# Designing a minibinder against RsfS

The target is ribosomal silencing factor RsfS from unclassified Candidatus Omnitrophota.

Target sequence: MKLIIESRHRALRAARAAREKQAEDVMLMDVRAHSGVTDFFLLATASSTRQIAAIAEWVEHELRQCGGRVLHIEGLTEPKPAKRRTISLASRALAWPGGDGLSWVLMDCGDLVVHVFNPPAREFYQLEHLWADAPRIPVE

Starting binder: MSAEERRLGLELLRNFADAYAYARFVLEEGGEEEDEEIEEILRELIEELEEEEREASPRARKSYENMLKKLRELLEAVERRIRRR

In silico complex, binder last:
């Protein structure tokens, strides 16, 4: 059974791992009151697919050292086949002109979800503003 | 929370973020050609989220309420633009 204090420490460790791999605009958010699927969001910006991969690899390494792990990663490839009709319509939205210029990788770590964007995607989605009321945890 | 419920919640989060960003872009930058498409997308996503909210755990329900509020505001904006044409 995980304690929230331990979950926060793992989230901070993941955030520092992202910064060690030169991620920009690293932000850790406490979303327990705002999201039903996880406790924390970590947002980071990376300039290349190679850097995104390096961040993902290092975050997984650091999480494994403190009892965590990455359960699933999405967003590294072309849009996936639709599983529902509404997903099919959302897939059309994902086929946005310039779609190969937008990159959003999601790492499901259970009590933490990591979002890594390239710069155009960070600006397009503005994910942190969707939960602007969520407390931010200093990463330092 | 079950792994299945968490994965559905993350899928809906991505769908929400995609639809919200696209609708905002269309309202700010796009032409009127996309308005009916965005209206359709928003209506369908709202219906799906309302269904999931009714069956959600109390913790998850708050997340759906927040997303629904934002989507409904966007839908109203799109509908106003369609009516003004």
């Amino acid at each position: 059974m995980k304690l929230i204090i331990e979950s926060r420490h793992r989230a901070l460790r993941a955030a520092r791992a992202a910064r060690e791999k030169q991620a920009e605009d690293v932000m850790l958010m406490d979303v327990r009151a705002h999201s039903g699927v996880t406790d924390f969001f970590l947002l980071a910006t990376a300039s290349s697919t190679r850097q995104i991969a390096a961040i993902a690899e290092w975050v997984e390494h650091e999480l494994r050292q403190c009892g965590g792990r990455v359960l699933h990663i999405e967003g590294l490839t072309e849009p996936k086949p639709a599983k529902r009709r509404t997903i099919s319509l959302a897939s059309r939205a994902l086929a946005w002109p310039g779609g190969d210029g937008l990159s959003w990788v999601l790492m499901d770590c259970g009590d933490l979800v990591v979002h890594v964007f390239n710069p155009p995607a960070r600006e397009f989605y503005q994910l942190e503003h969707l939960w602007a009321d969520a407390p931010r945890i200093p990463v330092e | 929370m079950s792994a299945e419920e968490r994965r559905l919640g993350l899928e809906l989060l991505r769908n929400f973020a995609d639809a919200y960003a696209y609708a905002r872009f269309v309202l700010e930058e796009g032409g009127e050609e996309e308005d009916e498409e965005i209206e359709e997308i928003l209506r369908e996503l709202i219906e799906e989220l309302e269904e999931e909210e009714r069956e959600a755990s109390p913790r998850a329900r708050k997340s759906y309420e927040n997303m629904l509020k934002k989507l409904r505001e966007l839908l109203e904006a799109v509908e106003r633009r369609i009516r003004r044409r």

All structures here are predicted, and each mutation's effect is inferred from a model's assessment of the interface rather than measured.

## Helix 1 and the target loop around S35

Problem: What does R14M/K62I, in binder helices 1 and 3, do to the starting design?

Solution: The modelled interaction gets stronger, and this mutant becomes the reference, the design that subsequent mutants build on and are compared with. M14 gives up arginine's salt bridge to target E74 but stays against target W104 and L106, while I62 settles against target H34. Nonpolar contact may suit both sites, though neither mutation is tested alone.

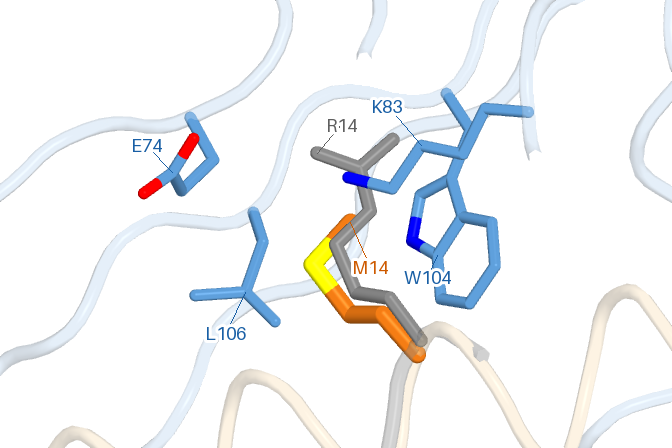
R14M, with the old side chain gray, the new one orange, and target E74, K83, W104 and L106 blue. The close-ups each come from a single predicted structure, whose polar contacts are dashed; the text goes by what most predictions agree on, which may be fewer bonds.

Problem: How does S63D in helix 3 fare?

Solution: Predicted binding is about the same, so S63 stays. The aspartate adds hydrogen bonds to target S35 and the G36 backbone, but the pose shifts and binder N66 and K70 lose theirs, perhaps cancelling the gain.

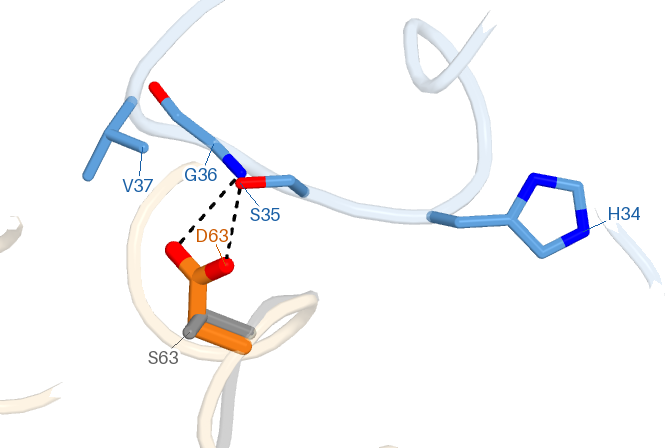
S63D beside target H34, S35, G36 and V37.

Problem: What follows from L10T/E11F/M14K/A21G, all in helix 1?

Solution: By the model, this mutant is far less likely to bind, and it is dropped. T10 trades leucine's contacts with target V37, D108 and V113 for L106, and G21 largely loses alanine's fit against target F124 and Y125. K14 puts a charge beside target W104, and F11 reaches target P81. Thinning the helix's nonpolar face probably does the damage.

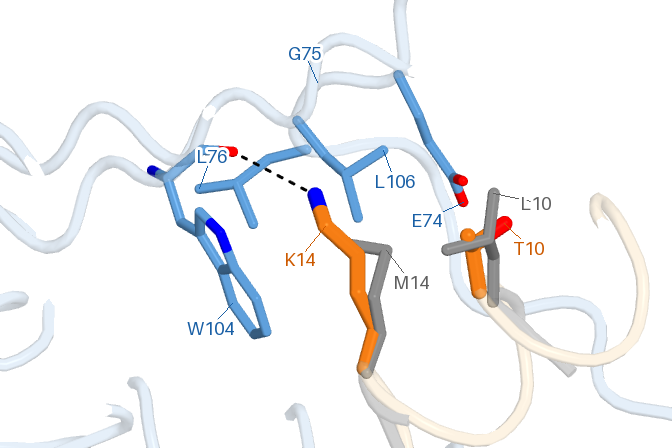
M14K and L10T with target E74, L76, W104 and L106.

Problem: Does G9I in helix 1 change anything?

Solution: Yes, the modelled interaction strengthens, and I9 joins the reference. Glycine only grazes target V37, whereas isoleucine rests against it, plausibly burying more of that hydrophobic side chain.

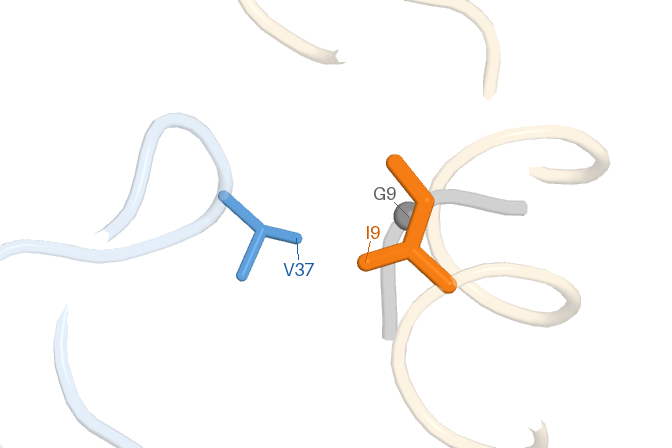
G9I next to target V37.

## Helix 2 and the far end of helix 1

Problem: What is the effect of E11Q/Y20L/I41Y/K70M, spread over all three helices?

Solution: The predicted interaction weakens, and the reference stands. Q11 hydrogen-bonds to target E74 and Y41 meets target R85. However, L20 nearly loses target L130, and M70 lacks lysine's hydrogen bond to that residue's backbone. The looser hold there may outweigh the additions.

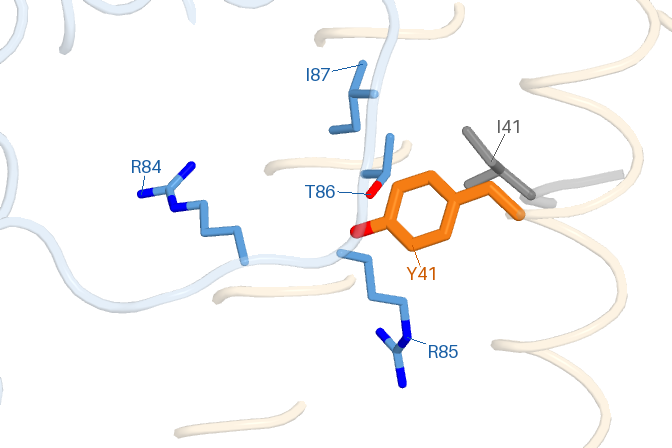
I41Y near target R84, R85, T86 and I87.

Problem: What happens when F25L removes an aromatic ring from helix 1?

Solution: Modelled binding hardly moves, and the mutation is not kept. Both side chains only brush target F124, so there seems little to lose.

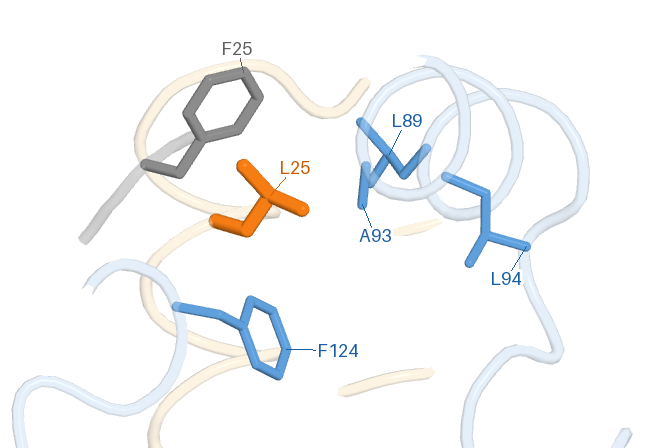
F25L among target L89, A93, L94 and F124.

Problem: And if E44D shortens an acidic side chain in helix 2?

Solution: The model finds binding about equally likely, so E44 remains. Glutamate has no lasting target contact, and aspartate only skims target T86.

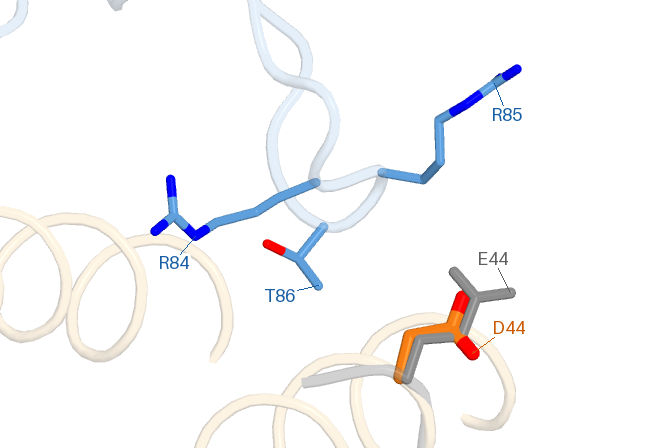
E44D near target R84, R85 and T86.

## Along helix 1 and its neighbours

Problem: How does helix 1 respond to I9P/L10I?

Solution: The modelled interaction gets much weaker, and both mutations are discarded. P9 loses target V37, I10 loses target V113, and in the shifted pose binder R6 loses its salt bridge to target D108. Proline, lacking a backbone NH, may distort the helix, although its effect is not isolated.

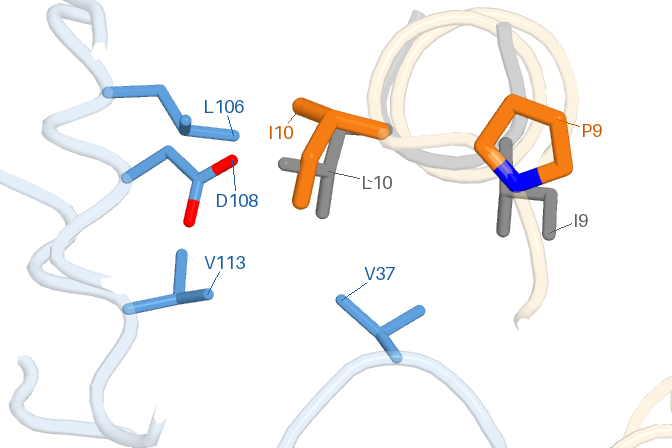
L10I and I9P with target V37, L106, D108 and V113.

Problem: What does A21L/I62A, in helices 1 and 3, bring?

Solution: Binding becomes far less likely by the model, so the reference holds. L21 still touches target F124 and Y125, but binder R24 loses its hydrogen bond to the F124 backbone. A62 gives up most of isoleucine's contact with target H34 and S35. Either an awkward leucine fit or the lost loop contact could be responsible.

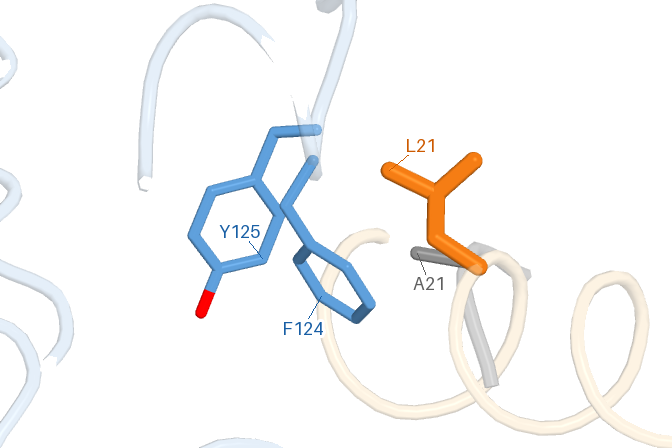
A21L beside target F124 and Y125.

Problem: Does R7K in helix 1 matter?

Solution: Predicted binding is essentially unchanged, and R7 stays. Either long, basic side chain lies against target H72.

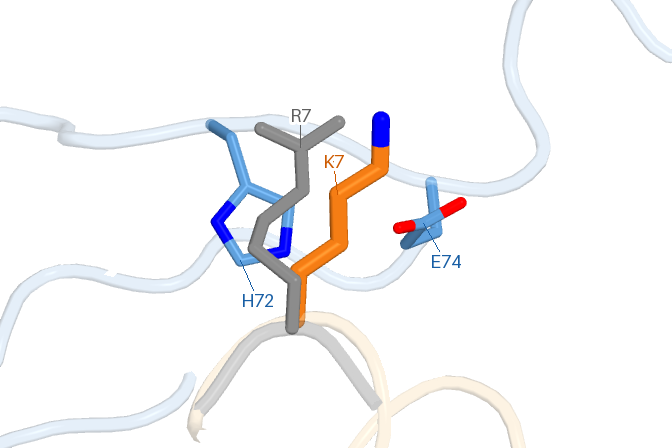
R7K with target H72 and E74.

Problem: What about E48I in helix 2?

Solution: The modelled interaction stays level, and the mutation is left behind. Neither residue makes steady contact with the target.

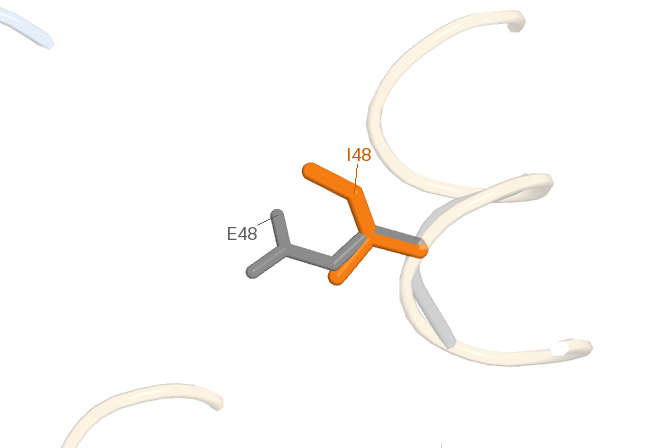
E48I, with no target residue close enough to draw.

Problem: How does M1E/R6N/R7M/E11D, at the binder's N-terminal end, turn out?

Solution: This mutant is less likely to bind, by the model, and is set aside. N6 loses arginine's salt bridge to target D108 and its hydrogen bonds to the backbone of target V37 and G110, while E1 leaves V37. M7 keeps target H72. D11 pairs with target K80 but sits near the like-charged target E74. Lost anchoring and repulsion are both plausible causes.

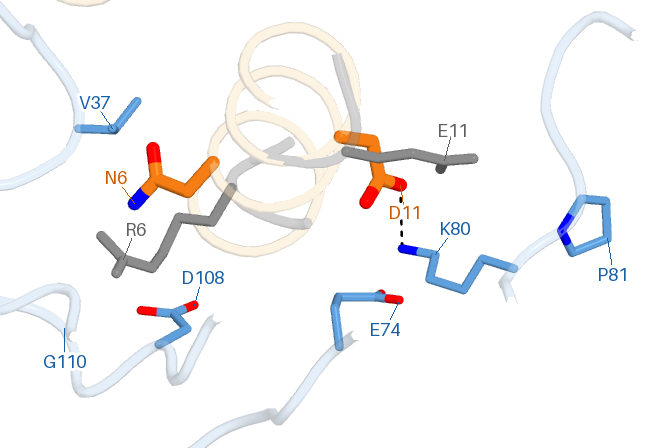
R6N and E11D with target V37, E74, K80, D108 and G110.

Problem: What happens when A21R puts a long, charged side chain into helix 1?

Solution: Little changes in predicted binding, and A21 is retained. R21 keeps target F124 and Y125 and hydrogen-bonds to target Q126 and the F124 backbone, but binder L13, M14 and R24 lose contacts, suggesting an even trade. Size alone therefore seems unlikely to explain the A21L/I62A result.

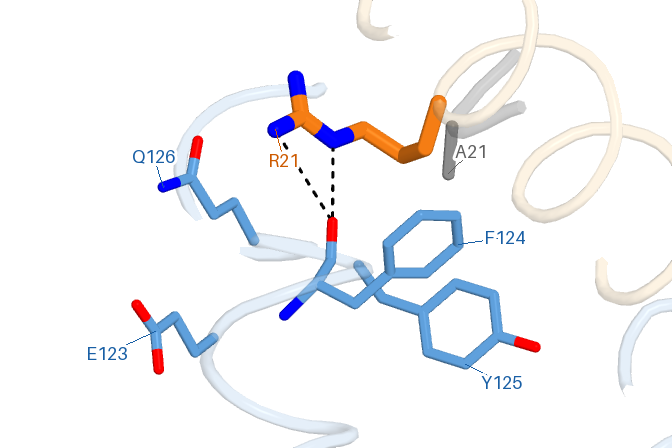
A21R beside target E123, F124, Y125 and Q126.

## Target E74, the aromatic patch and the S35 loop

Problem: What comes of E11R/F25V/E39R/S63D, across all three helices?

Solution: The modelled interaction grows stronger, and all four mutations enter the reference. R11 forms a salt bridge with target E74, V25 meets target F124, and D63 hydrogen-bonds to target S35 and the G36 backbone. R39 has no steady target contact. Since S63D alone was neutral in an earlier reference, the new charge pair is an attractive but unproven explanation.

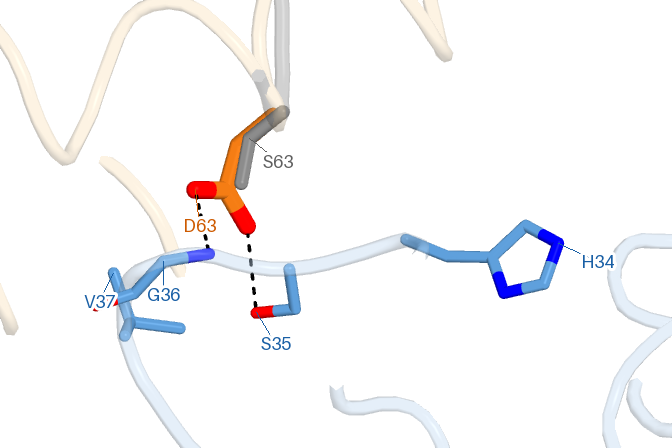
S63D with target H34, S35, G36 and V37.

Problem: Does the bulk of N15W in helix 1 make a difference?

Solution: By the model, binding is about as likely as before, so N15 stays. Tryptophan reaches target R84, a contact that apparently adds little.

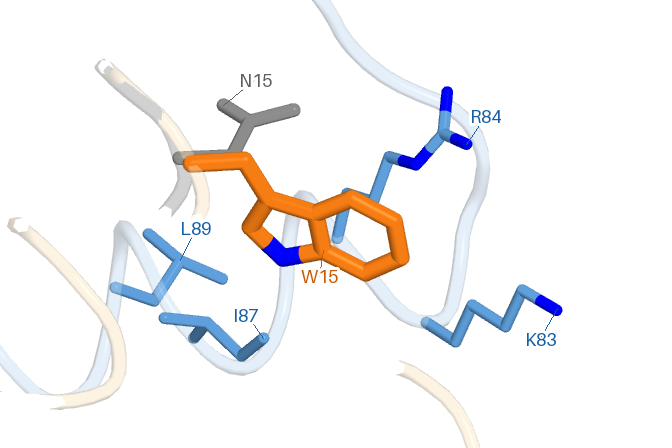
N15W near target K83, R84, I87 and L89.

Problem: How does D18E, lengthening an acid in helix 1, fare?

Solution: The predicted interaction holds steady, and D18 remains. Glutamate loses the hydrogen bond to target Y125 but still lies against it, suggesting that this bond is dispensable.

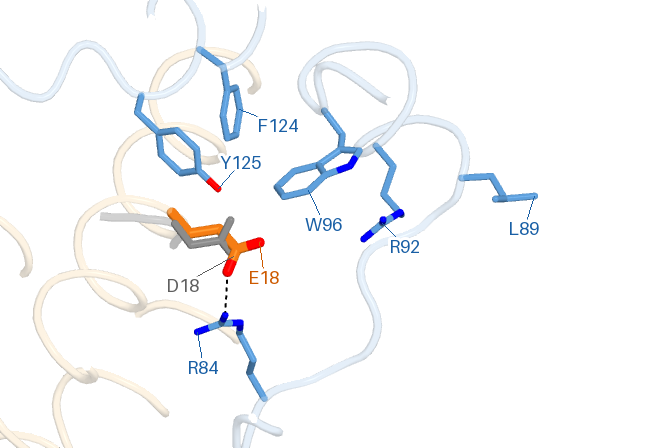
D18E with target R92, W96, F124 and Y125.

Problem: What does R6M/M14I/A17M/Y22W do along helix 1?

Solution: It weakens the modelled interaction and is not adopted. M17 and W22 reach more of the target, including L127 and W96 respectively, and I14 keeps methionine's partners. Yet M6 loses arginine's salt bridge to target D108 and its backbone hydrogen bonds, and the pose shifts. Added nonpolar contact may not replace that anchor, or the bulk may itself displace the helix.

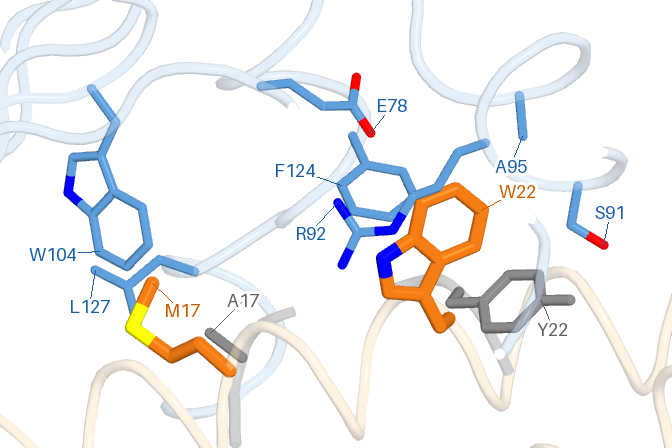
Y22W and A17M with target S91, R92, A95, W104, F124 and L127.

Problem: What results from Y22E/I62A/D63Y/N66Q, mostly in helix 3?

Solution: The model makes binding less likely, leaving the reference in place. A62 lets go of target H34 and S35, and Y63 loses aspartate's hydrogen bonds to the same loop. New contacts from E22 to target T86 and A90, and from Q66 to target A33 and H34, apparently do not compensate.

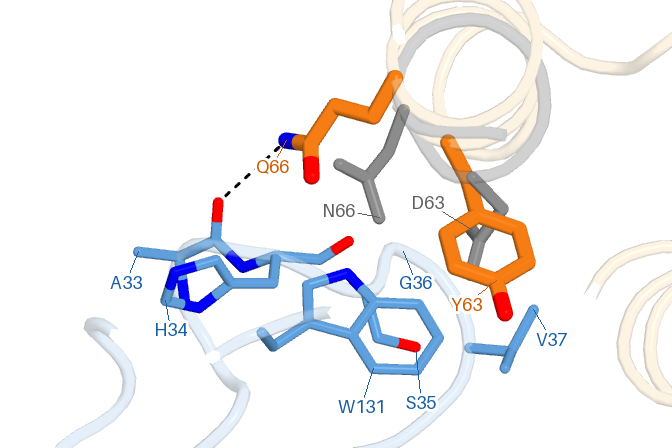
D63Y and N66Q beside target A33, H34, S35, G36 and W131.

## What the target asks of a binder

The best design carries G9I/E11R/R14M/F25V/E39R/K62I/S63D and is, by the model, far more likely to bind than the start, with a confidently predicted interface.

Final binder: MSAEERRLILRLLMNFADAYAYARVVLEEGGEEEDEEIREILRELIEELEEEEREASPRARIDYENMLKKLRELLEAVERRIRRR

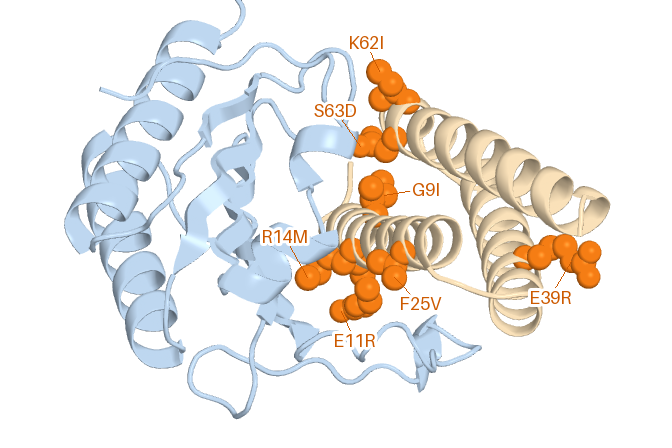
The final complex, with the target pale blue, the binder pale orange and side chains that differ from the start as orange spheres.

The predictions favor a nonpolar face on helix 1. Binder I9 covers target V37, L10 and M14 lie on the target strands around W104, L106 and V113, and L13 meets target F41 and W131. Farther along, aromatic F16 and Y20 cover target L130, and alanine suffices at position 21 against target F124 and Y125.

Around this face, they favor arginines at binder positions 6 and 11, opposite target D108 and E74. Helix 3 holds the target's H34 to V37 loop through nonpolar I62 and hydrogen-bonding D63. Of the retained mutations, only G9I shows a benefit on its own.

The predictions argue against proline within helix 1, shrinking binder L10, Y20 or I62, and replacing R6, although each warning comes from combined mutations. Extra contacts alone do not ensure a stronger modelled interaction, especially when existing ones are lost in exchange.